# Editing a nanobody against a CobE/GbiG domain

A leucine sits on a loop of the target, just past the end of a helix, with side chains from two of the binder's loops gathered around it. The target is a CobE/GbiG C-terminal domain-containing protein from Acetobacteraceae, and the binder is a 121-residue nanobody. Every structure and binding effect described here is a computational prediction rather than a measurement.

Target sequence: MIVGGLGCRLEASPEAMVEVVKQAIATWGLPHCFAVPPFRARHAAVQAVAQFFSLPVRTVDLLALASAQPRCLTHSERARITMGFGSIAEGCALAALGPQGRLLGARLAGEGVTCAFATRAGRVFSR

Starting nanobody: QVQLVESGGGLVQAGGSLRLSCAASGFTLSKNPARWYRQAPGKEREWVAAIVGIESITYYADSVKGRFTISRDNAKNTVYLQMNSLKPEDTAVYYCNVTRKISYFGAEDYWGQGTQVTVSA

Structure prediction before any mutation:
């Protein structure tokens, strides 16, 4: 199972998010769902990605997102100041999978958008 | 009620070809994302290929690019994996996976039983 964490500024374009996710998929494969903080769940860029790839969006618990921050590879001071979390895309991907999740790499970035994929090592894909 | 049934696996010589099929029942494949995975003996399961619904965009793992082709025939409700120029390293159980989006926040995840592919030197 691969989870695609998404981060974006309020003014981010839907097209920018679709493009960064295409790059991530070319690198790491197609995720099973996207993960976002609750305050971005209905952002136009997130909706566009969900529709374009026909994949669901899940919101992550903000306590889980906070707990995931030390496991993130990159941090943004702007994101910490404006949204309360230094690593949104990486943090959401990890939060969605829990403590055994691991990032497939550092986030990819576009204009006002980020994405990062995570998986659980050694998982059997049945059920 | 939903099923994915894989077929087309078997024994083939190196350099040969196989076509795997994943027939869906109980729902329409349509634009739902579909994937092929494989698991070789003693190795972790790895992603092989994906087809994305809206524009039928395809993606491939580096190890199979140029040799494998994923496709979908919505009239037959079936996803295919055409495997050409097969190598012994392609020997694995191949699994079909489909994500059926139920809503913006929800999906169901379906798996086939797997089909064995064995490539002899």
């Amino acid at each position: 199972m691969i989870v695609g964490g998404l981060g974006c500024r309020l003014e981010a374009s839907p097209e920018a998010m679709v493009e960064v996710v295409k790059q991530a998929i070319a690198t790491w494969g197609l995720p099973h769902c996207f993960a976002v903080p609750p305050f971005r769940a209905r952002h136009a860029a997130v909706q566009a990605v969900a529709q374009f790839f026909s994949l669901p969006v899940r919101t992550v618990d903000l306590l889980a997102l906070a707990s995931a921050q030390p496991r993130c590879l990159t941090h943004s001071e702007r994101a910490r100041i404006t949204m309360g979390f230094g690593s949104i895309a990486e943090g959401c991907a990890l939060a969605a999978l829990g403590p055994q999740g691991r990032l497939l790499g550092a986030r990819l970035a576009g204009e006002g958008v980020t994405c990062a994929f995570a998986t659980r090592a050694g998982r059997v894909f049945s059920r | 009620q939903v099923q994915l049934v894989e077929s087309g696996g078997g024994l083939v010589q190196a350099g040969g070809s196989l076509r795997l099929s994943c027939a869906a029942s109980g729902f329409t494949l349509s634009k739902n994302p579909a994937r092929w995975y494989r698991q070789a003996p003693g190795k972790e399961r790895e992603w092989v290929a994906a087809i994305v619904g809206i524009e039928s965009i395809t993606y491939y793992a580096d190890s199979v690019k140029g040799r494998f082709t994923i496709s979908r025939d919505n009239a037959k409700n079936t996803v295919y994996l055409q495997m050409n120029s097969l190598k012994p390293e392609d020997t694995a159980v191949y699994y079909c996976n489909v994500t059926r989006k139920i809503s913006y926040f929800g999906a169901e995840d379906y798996w086939g039983q797997g089909t064995q592919v064995t490539v002899s030197a």

Residues are numbered sequentially along each chain, not by an antibody scheme. The leucine is target L30, met by the binder's CDR1 and CDR2, while CDR3 lies along target A41 to V57. Each variant is built on the best design so far, called the current lead, and compared with it.

## 1. I54→V

Binder I54, in CDR2, has no persistent contact with the target. The I54→V form is predicted to perform on a par with the current lead, so the edit is dropped.

Valine makes no lasting contact either. Trimming one carbon from a side chain that is not engaged probably leaves the interface undisturbed.

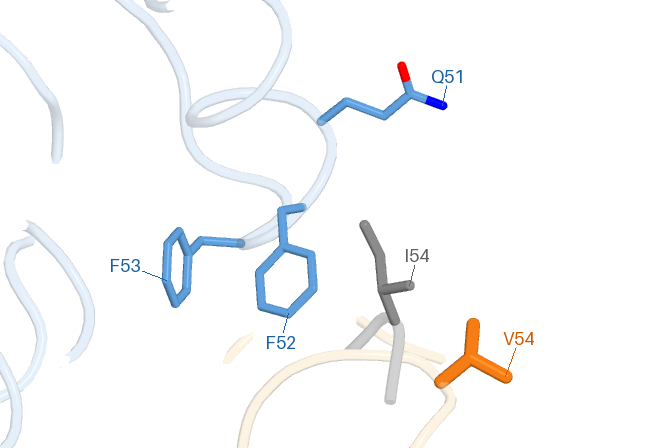
Binder I54→V near target Q51, F52 and F53, with the old side chain in gray, the new one in orange and target residues in blue. In every panel, a dashed line is a polar contact in that particular model; the text counts only contacts that most of the models share.

## 2. Y59→M/Y104→V

Binder Y59, in CDR2, rests on I25 and A26 of a target helix. Binder Y104, in CDR3, lies against target R42, Q47, A50 and V57. Its side chain hydrogen-bonds to the backbone of target A41, and its own backbone bonds to that of target V57. Together, the edits are predicted to impair binding severely, and they are discarded.

No reliable bound structure emerges. Valine lacks both the reach and the hydroxyl of Y104, which may be much of the problem, but the two edits cannot be separated here.

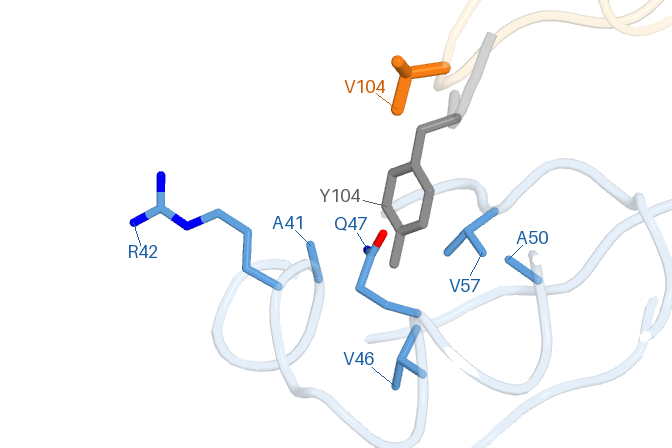
Binder Y104→V with target A41, R42, V46, Q47, A50 and V57.

## 3. K101→G

Binder K101, in CDR3, lies along target S54 and L55 and hydrogen-bonds to the backbone of target A50. The K101→G variant is modelled to bind far less tightly than the current lead, which stays.

Its placement on the target becomes uncertain. Lysine offers a hydrocarbon stem for packing and an amine suited to backbone carbonyls near the end of a helix. Glycine supplies neither and may also loosen CDR3.

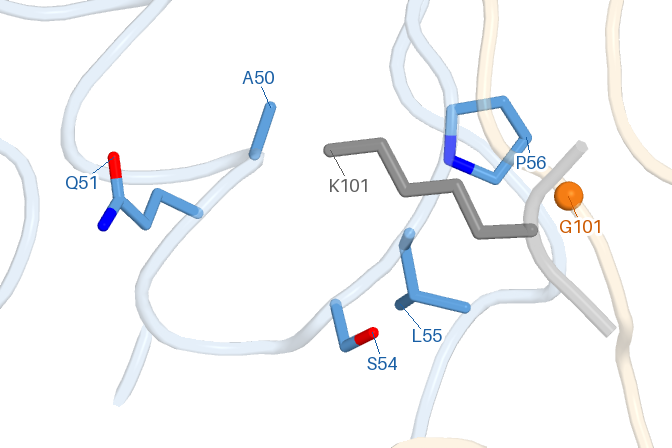
Binder K101→G, laid onto the earlier design's pose, with target A50, Q51, S54, L55 and P56.

## 4. R35→L

Binder R35, in CDR1, hydrogen-bonds to the backbone of target L30 and P31 and presses against target L30 and H32. Checked in silico, R35→L looks like a major downgrade and is not kept.

The variant has no dependable binding geometry. Leucine might seem a natural partner for the target's leucine, but it cannot donate side-chain hydrogen bonds. This loop apparently needs its exposed backbone satisfied as well as its side chains covered.

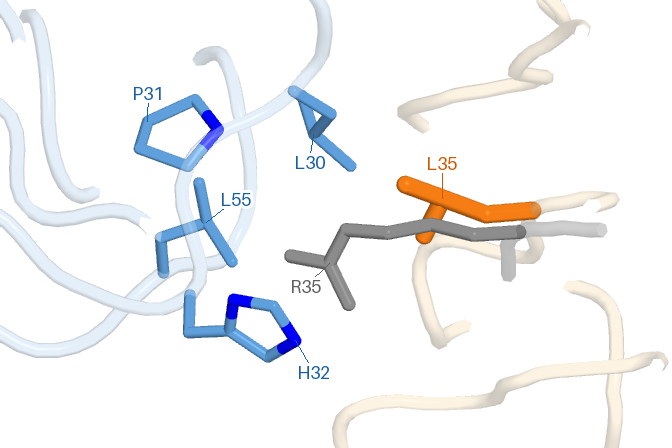
Binder R35→L with target L30, P31, H32 and L55.

## 5. R35→P/I54→F

This variant again replaces binder R35, the partner of target L30 to H32, along with the unengaged binder I54. Compared with the current lead, the predicted outcome is a large loss, and neither edit is retained.

Proline still touches target L30, but the arginine's hydrogen bonds and its contact with H32 are gone. Binder F54 finds no steady partner. Elsewhere, binder V52 leaves target L30, and binder K31 gains a backbone hydrogen bond to target S54. Given variant 4, losing arginine is the likelier cause, though phenylalanine is not tested alone.

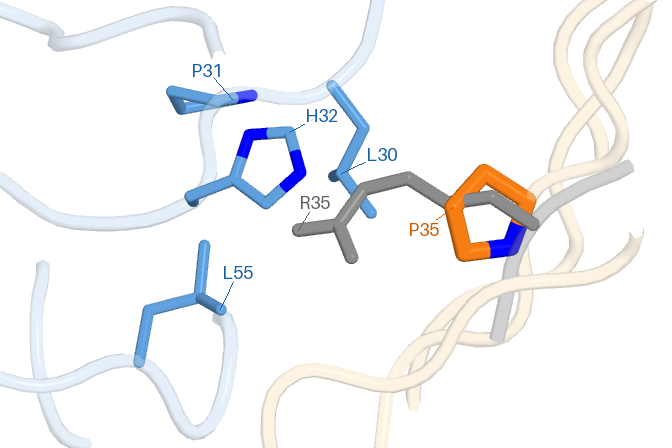
Binder R35→P with target L30, P31, H32 and L55.

## 6. Y104→D

Here the only edit is to binder Y104, whose ring sits among target R42, Q47, A50 and V57 while it bonds to the A41 backbone. Benchmarked against the current lead, the variant falls far lower in predicted binding and is set aside.

It cannot be placed on the target with confidence. Aspartate could in principle pair with target R42, but it is short and puts a charge beside nonpolar A50 and V57. The spot seems to suit a large ring with a polar tip, which also fits variant 2.

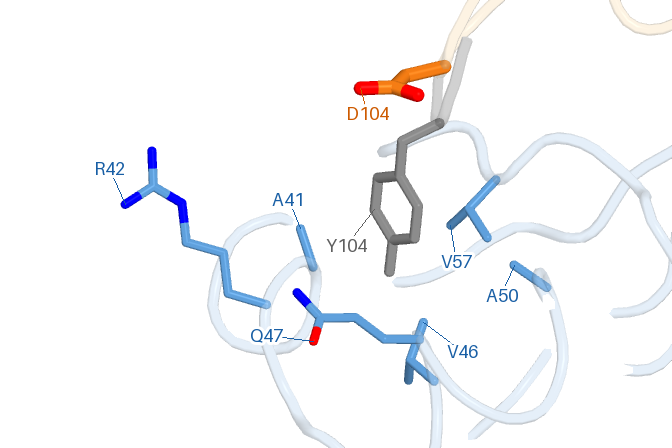
Binder Y104→D with target A41, R42, V46, Q47, A50 and V57.

## 7. Y59→R/N97→A

Binder Y59 covers target I25 and A26, while binder N97, in CDR3, only grazes target H32. The Y59→R/N97→A form is predicted to perform much worse than the current lead, and it is rejected.

No trustworthy complex is obtained. Arginine may be a poor substitute on a nonpolar patch near target K22, and alanine removes a polar group beside target H32. Either edit, or both, could be responsible.

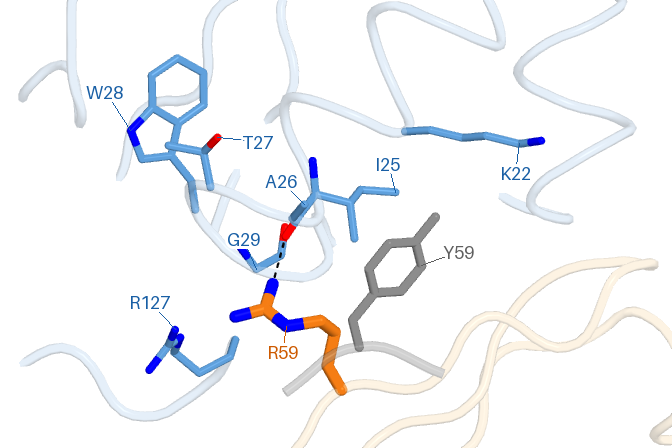
Binder Y59→R with target K22, I25, A26, W28, G29 and R127.

## 8. N32→F

Binder N32, in CDR1, brushes target S54. Introducing N32→F has no appreciable effect on predicted binding, so the current lead stands.

The ring touches the serine just as lightly, suggesting that extra bulk finds little to cover here. Binder framework residue W47 picks up a contact with target W28, without evident benefit.

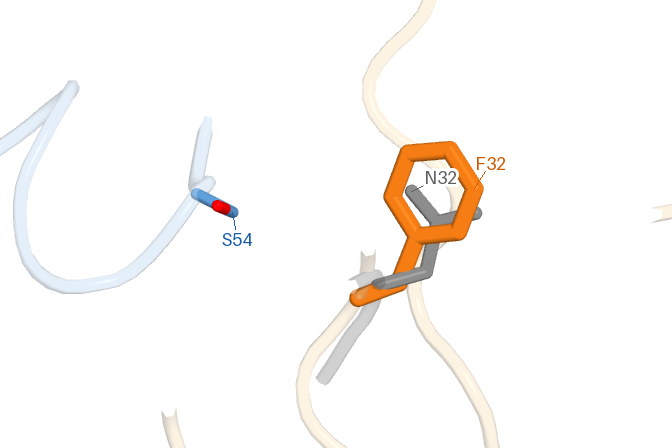
Binder N32→F beside target S54.

## 9. D109→N

Binder D109, in CDR3, makes only a glancing contact with target H32. The D109→N variant is computed to bind more tightly and becomes the current lead.

Asparagine keeps the shape, drops the negative charge and remains in marginal contact with the histidine. In the framework, binder E44 gains a salt bridge with target R102, and binder W47 settles against target W28. Removing the charge may let the nanobody seat differently, but the local contacts do not explain the gain, and the W47 contact also appeared in variant 8 without one.

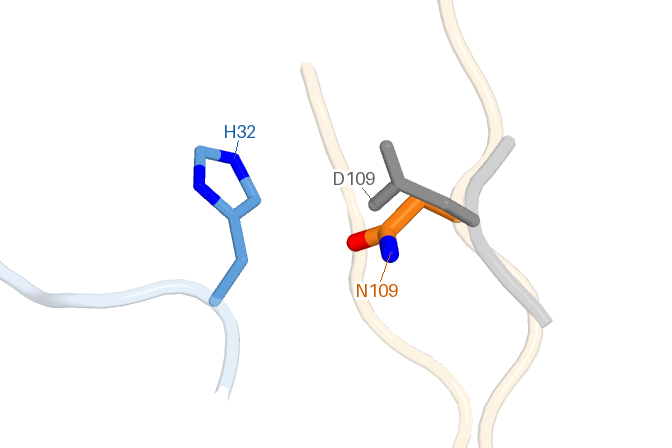
Binder D109→N beside target H32.

## 10. V52→I

Binder V52, in CDR2, nestles against target L30 and F53. In silico, V52→I looks like a wash, and the current lead keeps its valine.

Isoleucine touches the same residues. This hydrophobic patch seems to accept an extra carbon without rewarding it.

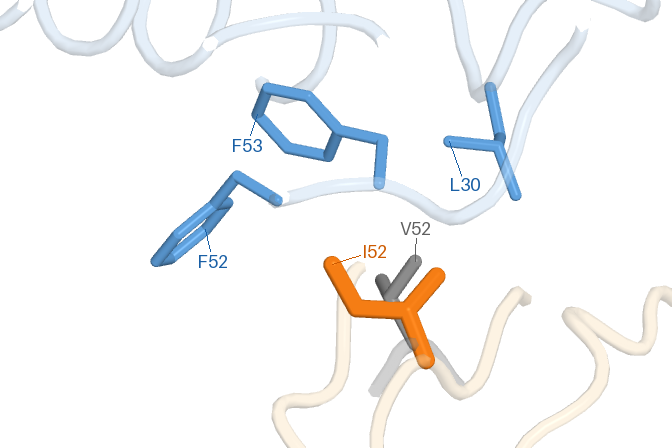
Binder V52→I with target L30, F52 and F53.

## 11. R35→K/Y104→L

Binder R35 bonds to the backbone of target L30 and P31, and binder Y104 spans the space between target A41 and V57. The predicted outcome of this pair is a heavy loss against the current lead, and it goes no further.

The bound arrangement is too uncertain to read contacts from. Lysine keeps the charge but lacks arginine's forked set of donors, while leucine keeps hydrophobicity but lacks the ring and hydroxyl. Those differences may matter, although neither edit is isolated.

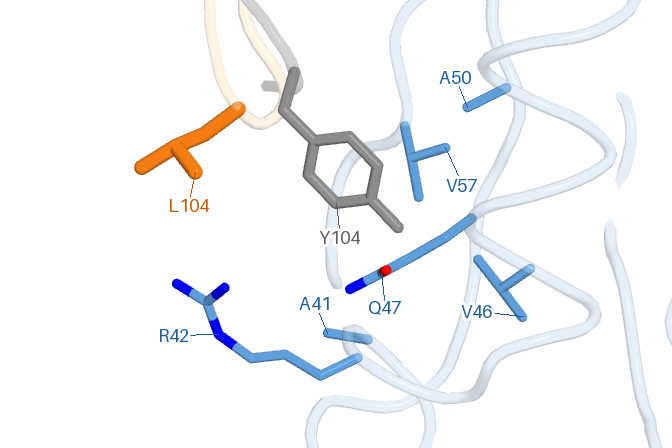
Binder Y104→L with target A41, R42, V46, Q47, A50 and V57.

## 12. Y59→M/G106→I

Binder Y59 lies over target I25 and A26, and binder G106, in CDR3, skims target P56. The variant places far below the current lead in modelled binding and is abandoned.

Methionine holds on to target I25 but loses A26, and isoleucine makes no firmer contact with P56. Binder W47 also parts from target W28, and binder N97 loses a hydrogen bond that it makes to target H32 in the current lead. Poorer coverage of the helix could be the cause, as could a branched residue where CDR3 may need glycine's flexibility.

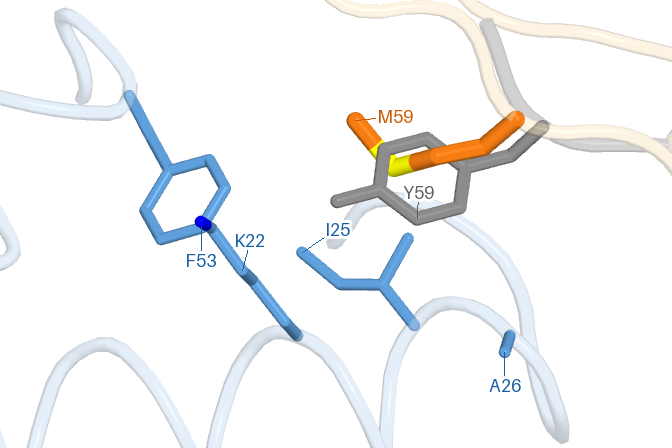
Binder Y59→M with target K22, I25, A26 and F53.

## 13. K101→N

Binder K101 reaches past target S54 and L55 to bond with the backbone of target A50. The K101→N form is predicted to perform worse than the current lead, so lysine stays.

Asparagine still touches target L55, but it bonds to the backbone of S54 instead of A50. The penalty is milder than with glycine, though measured from a different lead. A short polar side chain plausibly does part of lysine's job while lacking its reach and charge.

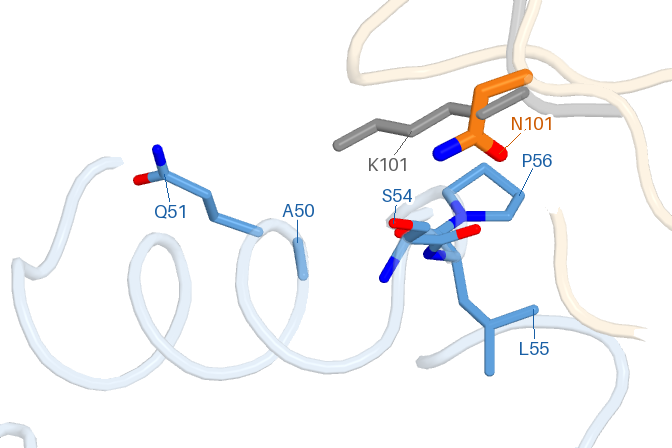
Binder K101→N with target A50, Q51, S54, L55 and P56.

## 14. G53→P/F105→Y

Binder G53, in CDR2, has no regular target partner, while binder F105, in CDR3, leans on target A41 and R42. Introduced together, the edits improve predicted binding, and the variant becomes the current lead.

Proline now rests on target S54. Next to it, binder I54 gains contact with target F52, while binder V52 loses target F53. The tyrosine only lightly touches target A41, R42, P56, V57 and T59. Proline may stiffen CDR2 in a useful shape, and tyrosine may suit a partly exposed edge, but neither can be credited alone.

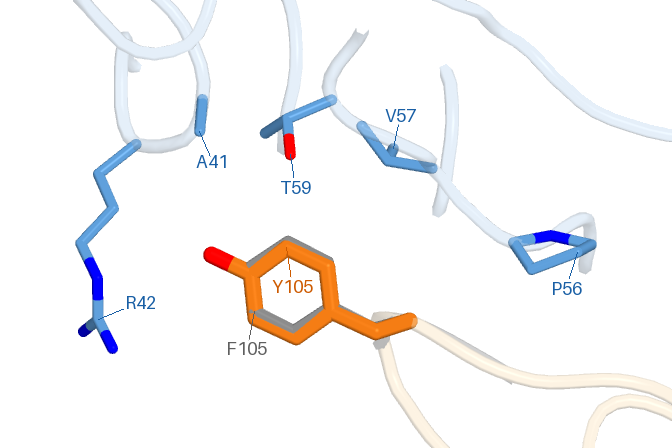
Binder F105→Y with target A41, R42, P56, V57 and T59.

## 15. V52→I/I54→R

In the current lead, binder V52 touches target L30 and binder I54 touches target F52. The V52→I/I54→R variant is expected to bind about as tightly, and it is not adopted.

Isoleucine at binder position 52 reaches target F52 and F53 as well as L30, and arginine keeps the contact with F52, perhaps through its hydrocarbon stem. As with the single edits in variants 1 and 10, these positions appear tolerant. Touching more residues need not improve a prediction.

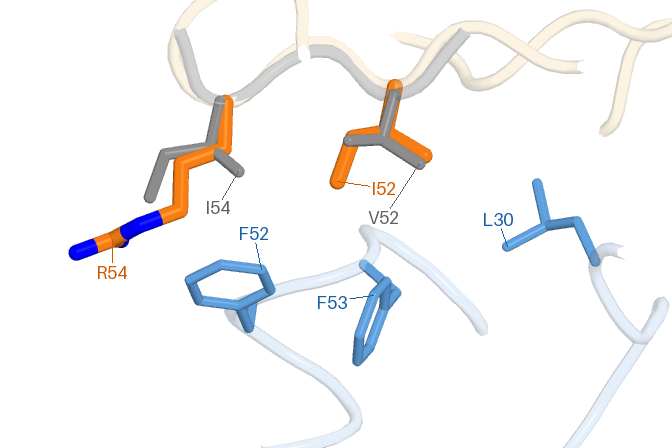
Binder V52→I/I54→R with target L30, F52 and F53.

## The final design

The best design is variant 14, which carries G53→P/F105→Y/D109→N. Its predicted binding is far better than that of the starting nanobody, and its interface is modelled with confidence.

Final nanobody: QVQLVESGGGLVQAGGSLRLSCAASGFTLSKNPARWYRQAPGKEREWVAAIVPIESITYYADSVKGRFTISRDNAKNTVYLQMNSLKPEDTAVYYCNVTRKISYYGAENYWGQGTQVTVSA

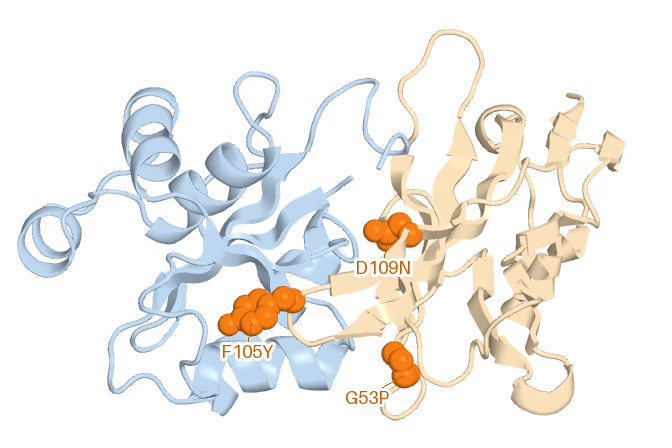
The whole final complex, with the target in pale blue, the binder in pale orange and side chains that differ from the start as orange spheres.

## What this target wants

The predictions favor binder side chains that both cover the target's surface and hydrogen-bond to its exposed backbone. They prefer arginine at binder position 35 for the target's L30 to H32 loop, lysine at 101 for the backbone of target A50, and tyrosine at 104 between target A41 and V57. Every variant that replaces one of these fares worse, and each position has a single edit confirming that sensitivity within the predictions.

Binder Y59 also looks worth keeping over target I25 and A26, though it is only ever changed alongside another residue. Binder position 52 accepts valine or isoleucine against target L30, and positions 32 and 54 show some latitude. In the final model, the framework extends the interface: binder Y37, R45 and W111 surround target F125, binder W47 meets target W28 and G29, and binder E44 pairs with target R102.

The predicted gains come from positions around the main contacts, with neutral asparagine at binder 109 and the combination of proline at 53 and tyrosine at 105. The predictions argue against shortening the side chains at binder 35, 101 and 104, stripping their hydrogen-bonding groups, or putting aspartate in place of the Y104 ring.